Student: The target is a bacterial clan AA aspartic protease: MMTGVVNAALEASLRLSVEDTHGQVHEVEVILDTGFNGFLPLSSTVIGTLGLPWLYRQQGQLADGNLRVLDVFAASILWDGQRRTVEVEALDAQPLIGMALMRGYELRVHVQPGGVVTIAAVP
The starting design is a 69-residue minibinder: RELEEDEDNVFRLSDDITVEITENPDGTYRLRIKRREEDGTRVRYTYAEADLPTLDEAYRQLELIRAAA

A model of the two together, with the target as the first chain:
Amino acid sequence: MMTGVVNAALEASLRLSVEDTHGQVHEVEVILDTGFNGFLPLSSTVIGTLGLPWLYRQQGQLADGNLRVLDVFAASILWDGQRRTVEVEALDAQPLIGMALMRGYELRVHVQPGGVVTIAAVP
Amino acid sequence: RELEEDEDNVFRLSDDITVEITENPDGTYRLRIKRREEDGTRVRYTYAEADLPTLDEAYRQLELIRAAA
């Protein structure tokens, strides 16, 4: 079971342990986003600082017909007490965790400043 | 179209991920990643690519992708 807190902006936040290229663990504050179906988007600055290895480039089509190119990296994280290698989408925004990372988990949020966030494996 | 698992240039990384390695006209190598996603009765495919200067680097990239798969 993992726990986090609702911040003053009413965002559900969690501190996530992410390994750098040398195996050292860094704490990254992430916002839970149930509207995002990916894994762990991080900024190019954070990816570069941690030395995360590049995997590949994805292409997708936006609603206006424009193509978007997205670089994808790999990270080793600590998730519910276990090391897990996941894909990292390079997005220049605050760090998130998405529905793909939370698959198989129940998310409970007391939506108020200082409220408890709980992420627990579904039995 | 059916994938043949014994083809030298096609690699199955999981039930959902395959990678094809081909040589580009300029002598570099392309990995094309195909990911199958299922949501109940729906199946969706996403495609990604990486271009590497040498075949050795392409195989090393394949192993990185496998580790994150």
Where do they meet?

Tutor: Mainly along the target's W54 to Q58. Binder E49 pairs backbone to backbone with target R57, while binder I33, A48, A50 and I65 gather around target Y56. Binder R35 hydrogen-bonds to that tyrosine and forms a salt bridge with target E87. From the binder's helix, Q61 hydrogen-bonds to the backbone of target W54 and L55. All structures and binding changes here are computed predictions, not laboratory measurements.

Student: What does I33→N + E49→G do to the binder?

Tutor: Predicted affinity falls sharply, and no reliable pose remains. Asparagine puts a polar group where isoleucine lay against target Y56, and glycine may loosen the strand paired with target R57. Either could be responsible.

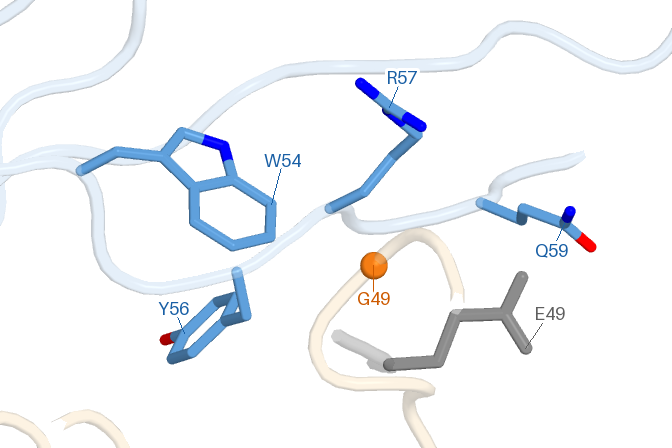
E49→G, overlaid on the earlier pose, with the old side chain gray, the new one orange and target W54, Y56, R57 and Q59 blue. In every panel, a dashed line is a polar contact in that particular model; the description keeps to bonds found in a majority of the models.

Student: And I65→W + A68→F, in the helix?

Tutor: It brings a large fall in predicted affinity, with no dependable placement. I65 rested on target L55 and Y56, while A68 only grazed the surface. Two aromatic rings may be too bulky there.

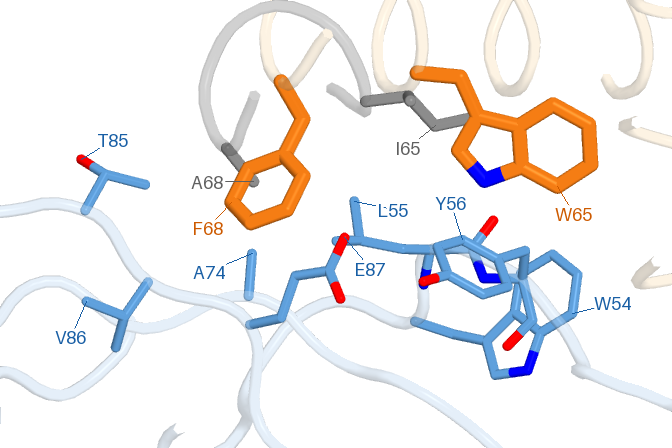
I65→W + A68→F with target W54, L55, Y56, A74 and T85 to E87.

Student: What about I17→M + E37→I?

Tutor: Predicted affinity rises, making this the running best. Neither old residue had a steady target contact. Flexible M17, on strand 2, now just reaches target Y56, while I37 makes no lasting contact. Methionine may help enclose the ring, but the mutations' effects cannot be separated.

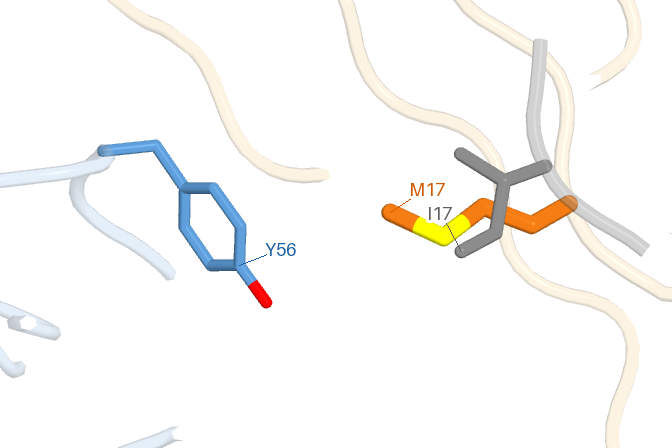
I17→M beside target Y56.

Student: Building on that, A48→T + E49→W?

Tutor: Predicted affinity falls steeply, and the pose becomes uncertain. A48 fitted against target Y56 and Q58, where branched threonine may lack room. Tryptophan also gives up the salt bridge that E49 makes with target R57 in the running best.

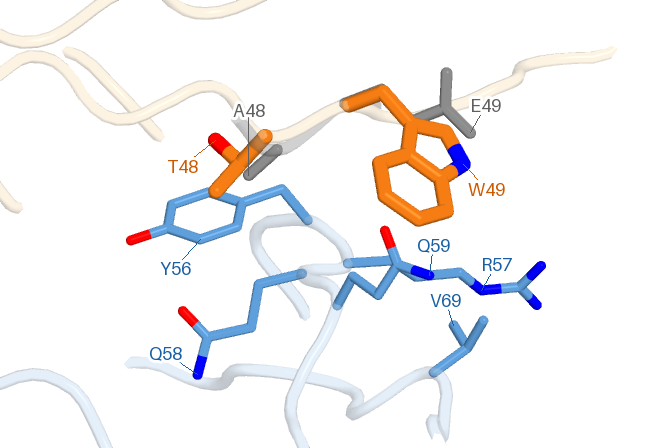
A48→T + E49→W with target Y56 to Q59 and V69.

Student: How does A48→Y + D51→V + A68→M fare?

Tutor: Far below the running best in predicted affinity, with no trustworthy pose. D51 only brushed target W54. Both alanines become much larger, so crowding at target Y56 or near T85 is plausible.

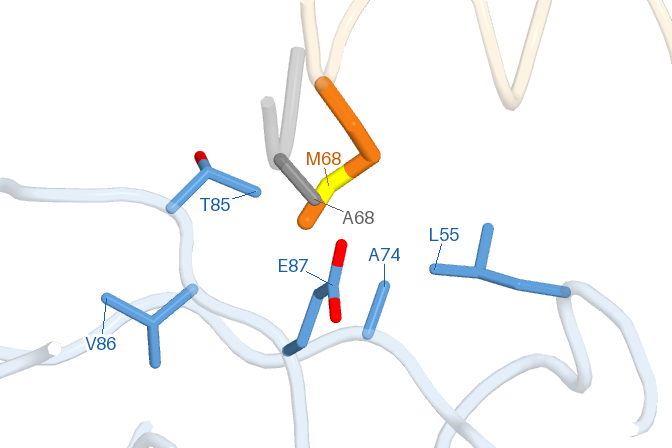
A68→M with target L55, A74 and T85 to E87.

Student: What happens with D51→Q + L64→F?

Tutor: Predicted affinity falls a long way, and the binder cannot be placed reliably. D51 lightly touched target W54, as L64 did target P53 and L55. Such faint contacts do not explain the loss.

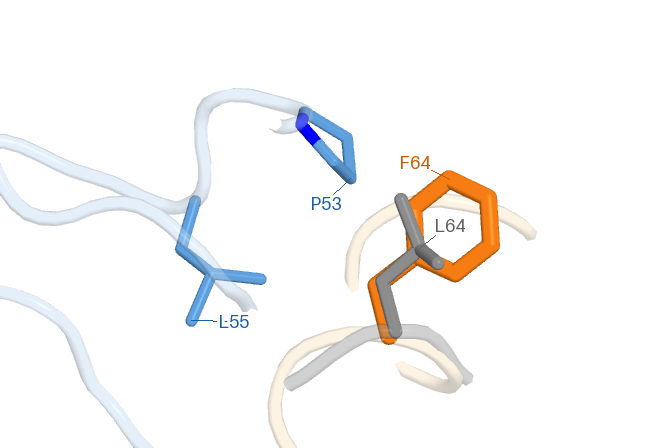
L64→F near target P53 and L55.

Student: And I33→T + R35→L, on strand 3?

Tutor: The fall in predicted affinity is large, leaving no convincing pose. Leucine cannot reproduce arginine's hydrogen bond to target Y56 or its salt bridge with target E87. Threonine also offers the tyrosine less hydrophobic surface, so both may hurt.

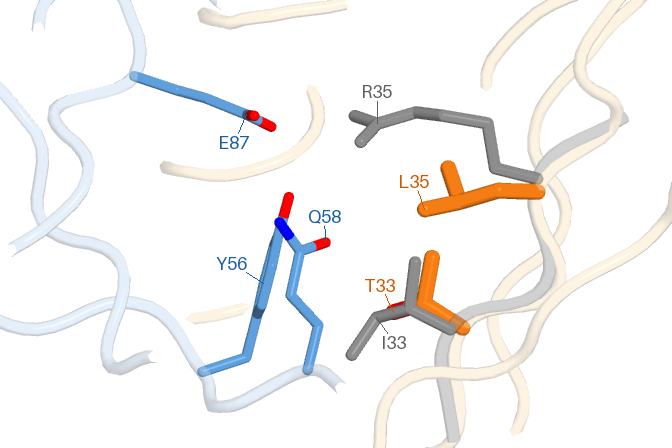
I33→T + R35→L, overlaid on the earlier pose, with target Y56, Q58 and E87.

Student: What comes of I33→V + L64→Y + A68→L?

Tutor: Predicted affinity falls sharply, though a pose survives. V33 still meets target Y56, Y64 grazes target L55, and L68 settles against target L55 and T85 to E87. Binder Y47 gains a backbone hydrogen bond with target Q59, but binder I65 loses its packing against L55. Perhaps the added bulk shifts the helix; new contacts need not mean a better fit.

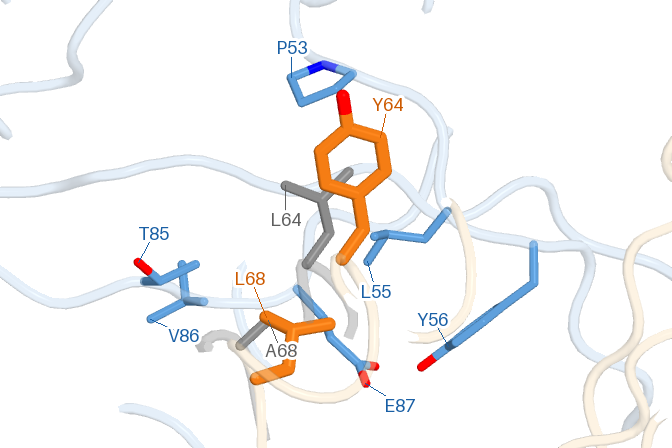
L64→Y + A68→L with target P53, L55, Y56 and T85 to E87.

Student: How about Q61→L + A67→T?

Tutor: Predicted affinity falls heavily, and the placement is unreliable. Leucine lacks the amide through which binder Q61 bonded to the backbone of target W54 and L55. That seems the likelier cause, since A67 merely skimmed target T85.

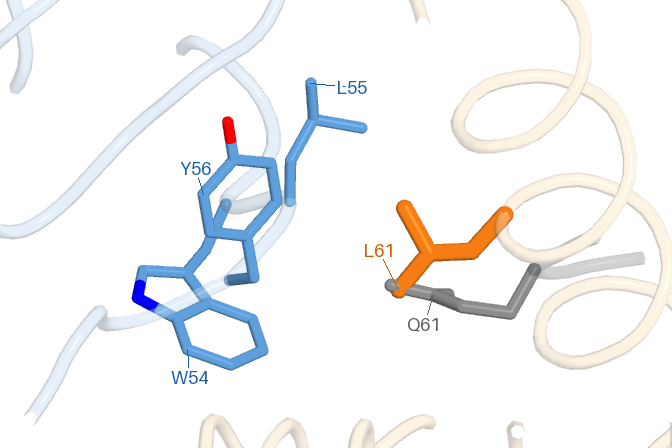
Q61→L with target W54, L55 and Y56.

Student: And E49→V + L52→R?

Tutor: Predicted affinity rises, and both mutations join the running best. V49 gives up the salt bridge and packing with target R57 but keeps the backbone bond, and binder Y47 now pairs with target Q59. Valine favors strands, which may steady this longer pairing. Position 52 has no steady target contact before or after, though it could contribute indirectly.

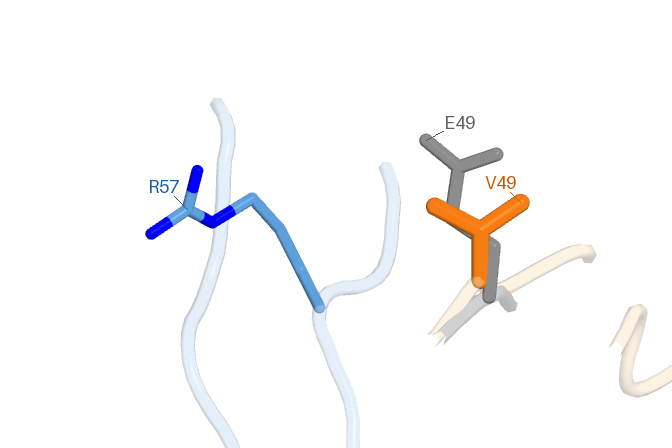
E49→V beside target R57.

Student: From there, Y47→F + A68→L?

Tutor: Predicted affinity falls far, with no settled pose. Leucine may crowd the patch around target T85 that alanine just touched. Y47 bonded to target Q59 through its backbone, which phenylalanine shares, so that contact offers no explanation.

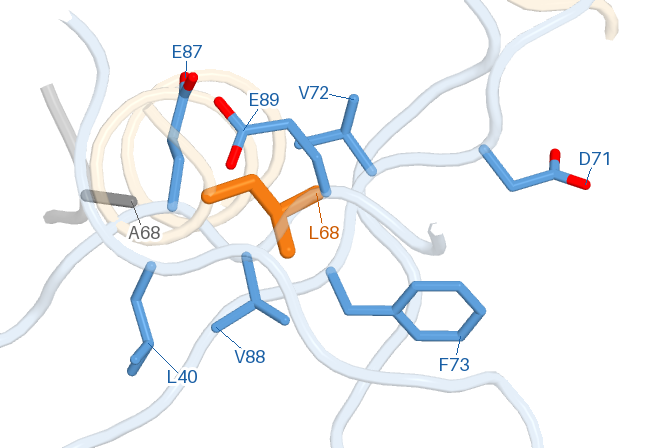
A68→L, overlaid on the earlier pose, with target L40, D71 to F73 and E87 to E89.

Student: What does A48→G + A50→L + Q61→Y give?

Tutor: A steep fall in predicted affinity, and an uncertain pose. Glycine removes a methyl group from beside target Y56 and Q58, leucine enlarges a residue tucked against target W54 and Y56, and tyrosine probably cannot copy glutamine's bonds to the target backbone. The blame cannot be divided.

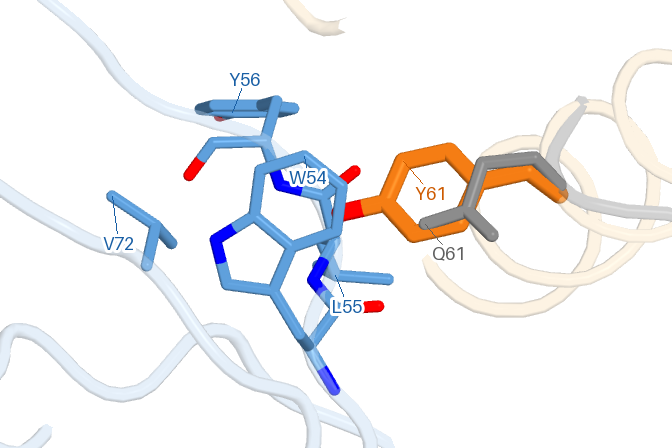
Q61→Y, overlaid on the earlier pose, with target W54 to Y56 and V72.

Student: And R35→K + A68→S?

Tutor: Predicted affinity falls sharply. Yet lysine keeps the hydrogen bond to target Y56 and the salt bridge to target E87, and also leans on the ring. Serine, like alanine, makes only glancing contact. Binder Y47 loses its pairing with target Q59, but the local contacts do not show why.

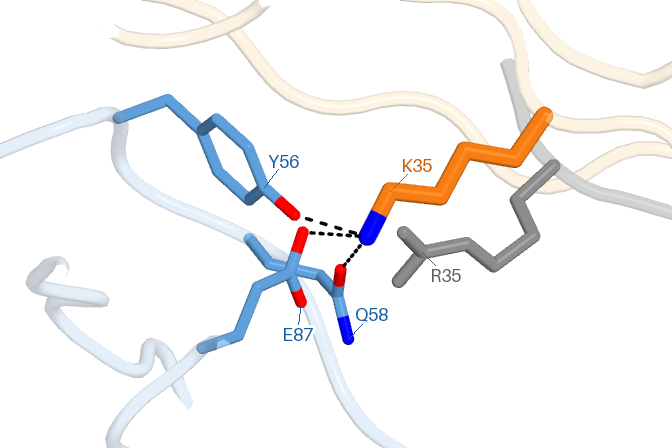
R35→K with target Y56, Q58 and E87.

Student: What about M17→E + V49→D + A67→S?

Tutor: Predicted affinity falls. E17 loses methionine's light touch on target Y56 and E87, possibly repelled by the latter's charge. D49 still pairs with target R57, but aspartate is a poor strand former, which may explain why the pairing with target Q59 disappears. S67 still skims target T85.

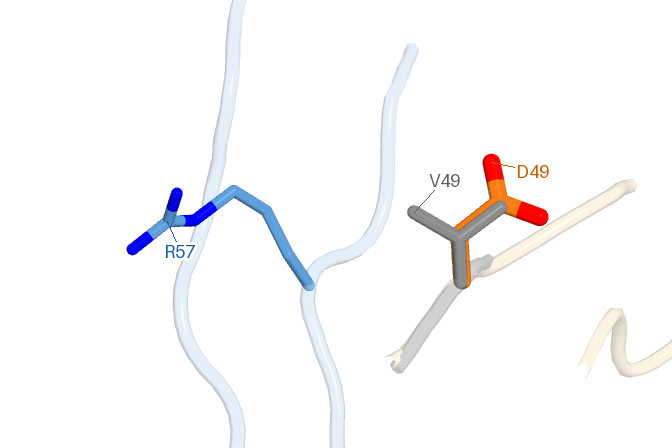
V49→D beside target R57.

Student: How does M17→L + Y47→E + D51→L compare?

Tutor: It falls below the running best in predicted affinity. L17 no longer reaches target Y56 steadily, and E47 brushes target Q58 instead of pairing with Q59. Either loss could matter, whereas L51 grazes target W54 much as aspartate did.

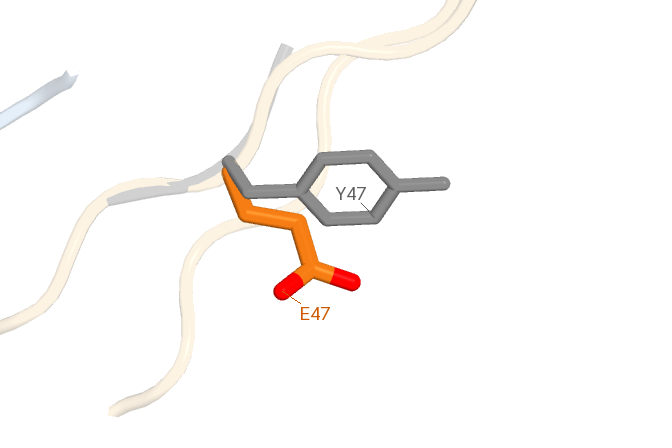
Y47→E, with no target residue close enough to draw.

Student: And M17→F + V49→Y + L64→V?

Tutor: There is a large fall in predicted affinity. F17 loses methionine's light contacts, and V64 stays marginal. Y49 keeps the backbone bond to target R57 and lies against target Q59, while binder A68 gains packing on target L55. However, binder Y47 no longer pairs with Q59, and the new packing apparently does not compensate.

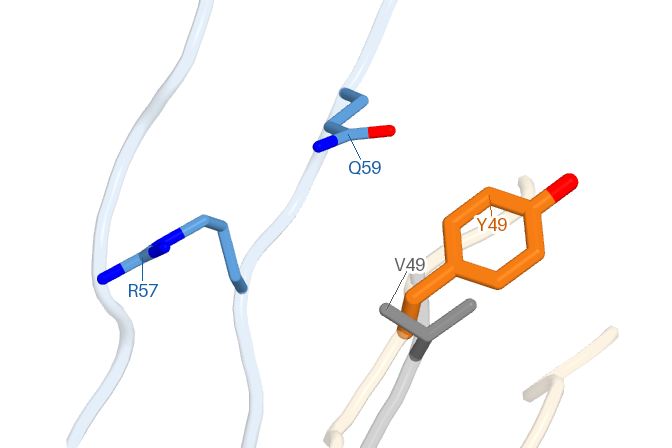
V49→Y with target R57 and Q59.

Student: What follows from A48→W + Q61→Y?

Tutor: Predicted affinity falls steeply, and no credible pose emerges. Tryptophan probably overfills alanine's space against target Y56 and Q58, while tyrosine replaces the amide that held the backbone of target W54 and L55.

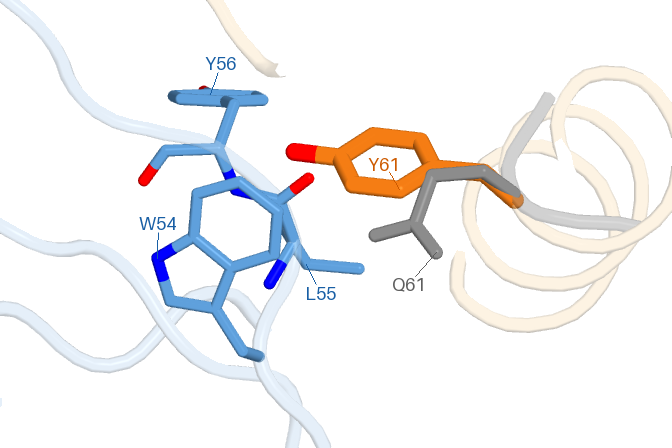
Q61→Y, overlaid on the earlier pose, with target W54, L55 and Y56.

Student: And Y47→F + A68→S?

Tutor: Predicted affinity falls greatly, without a reliable pose. The earlier design with S68 kept its pose, while both with F47 lack one, casting suspicion on phenylalanine. Still, Y47's backbone bond to target Q59 does not explain why its hydroxyl would matter.

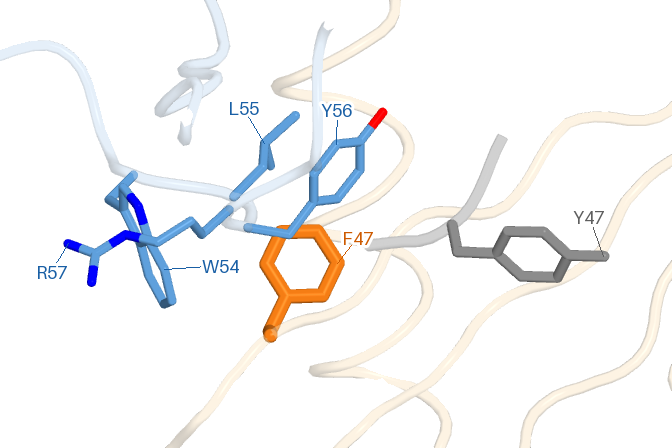
Y47→F, overlaid on the earlier pose, with target W54 to R57.

Student: What does I33→V + T41→D + A48→G do?

Tutor: Predicted affinity rises, giving a new running best. V33 stays against target Y56, G48 only grazes target Y56 to Q58, and loop position 41 still has no steady contact. Binder M17 now presses on Y56, and binder A68 on target V86. Smaller side chains may let the binder settle closer, but V33 and G48 each also appear in designs that fall, so context seems to matter.

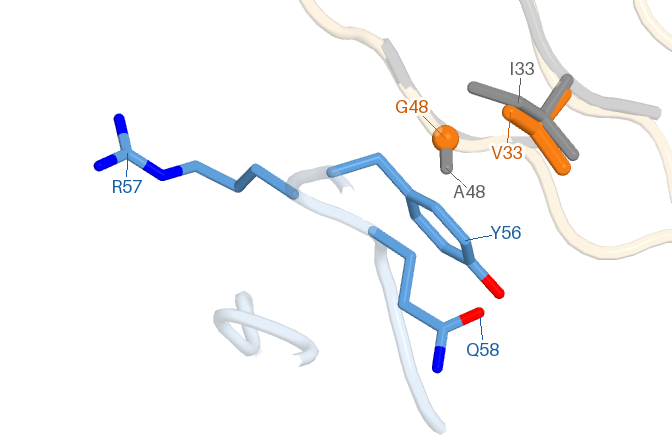
I33→V + A48→G with target Y56, R57 and Q58.

Student: Which design is best overall?

Tutor: That one, carrying I17→M + I33→V + E37→I + T41→D + A48→G + E49→V + L52→R. Its predicted affinity is far above the start's, and its interface is confidently modelled. Its sequence is: RELEEDEDNVFRLSDDMTVEITENPDGTYRLRVKRRIEDGDRVRYTYGVADRPTLDEAYRQLELIRAAA

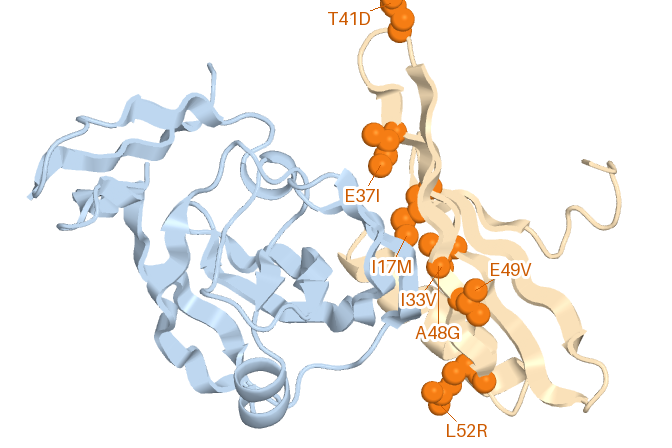
The final complex, with the target pale blue, the binder pale orange and side chains that differ from the start as orange spheres.

Student: So what does this target want from a binder?

Tutor: The predictions favor a hydrophobic cradle around target Y56, made of binder M17, V33, A50 and I65. They also favor backbone pairing with target R57 and Q59, here through strand-forming V49 and Y47. The best designs keep two polar anchors: binder R35 for target E87, and binder Q61 for the backbone of target W54 and L55.

Binder position 48 fares best as glycine or alanine, and 68 as alanine. The predictions argue against polar residues at 33, replacing Y47 or either anchor, and adding bulk at 48, 50 or the helix face at 64, 65 and 68. Since every design changes several residues together, these individual preferences remain inferences.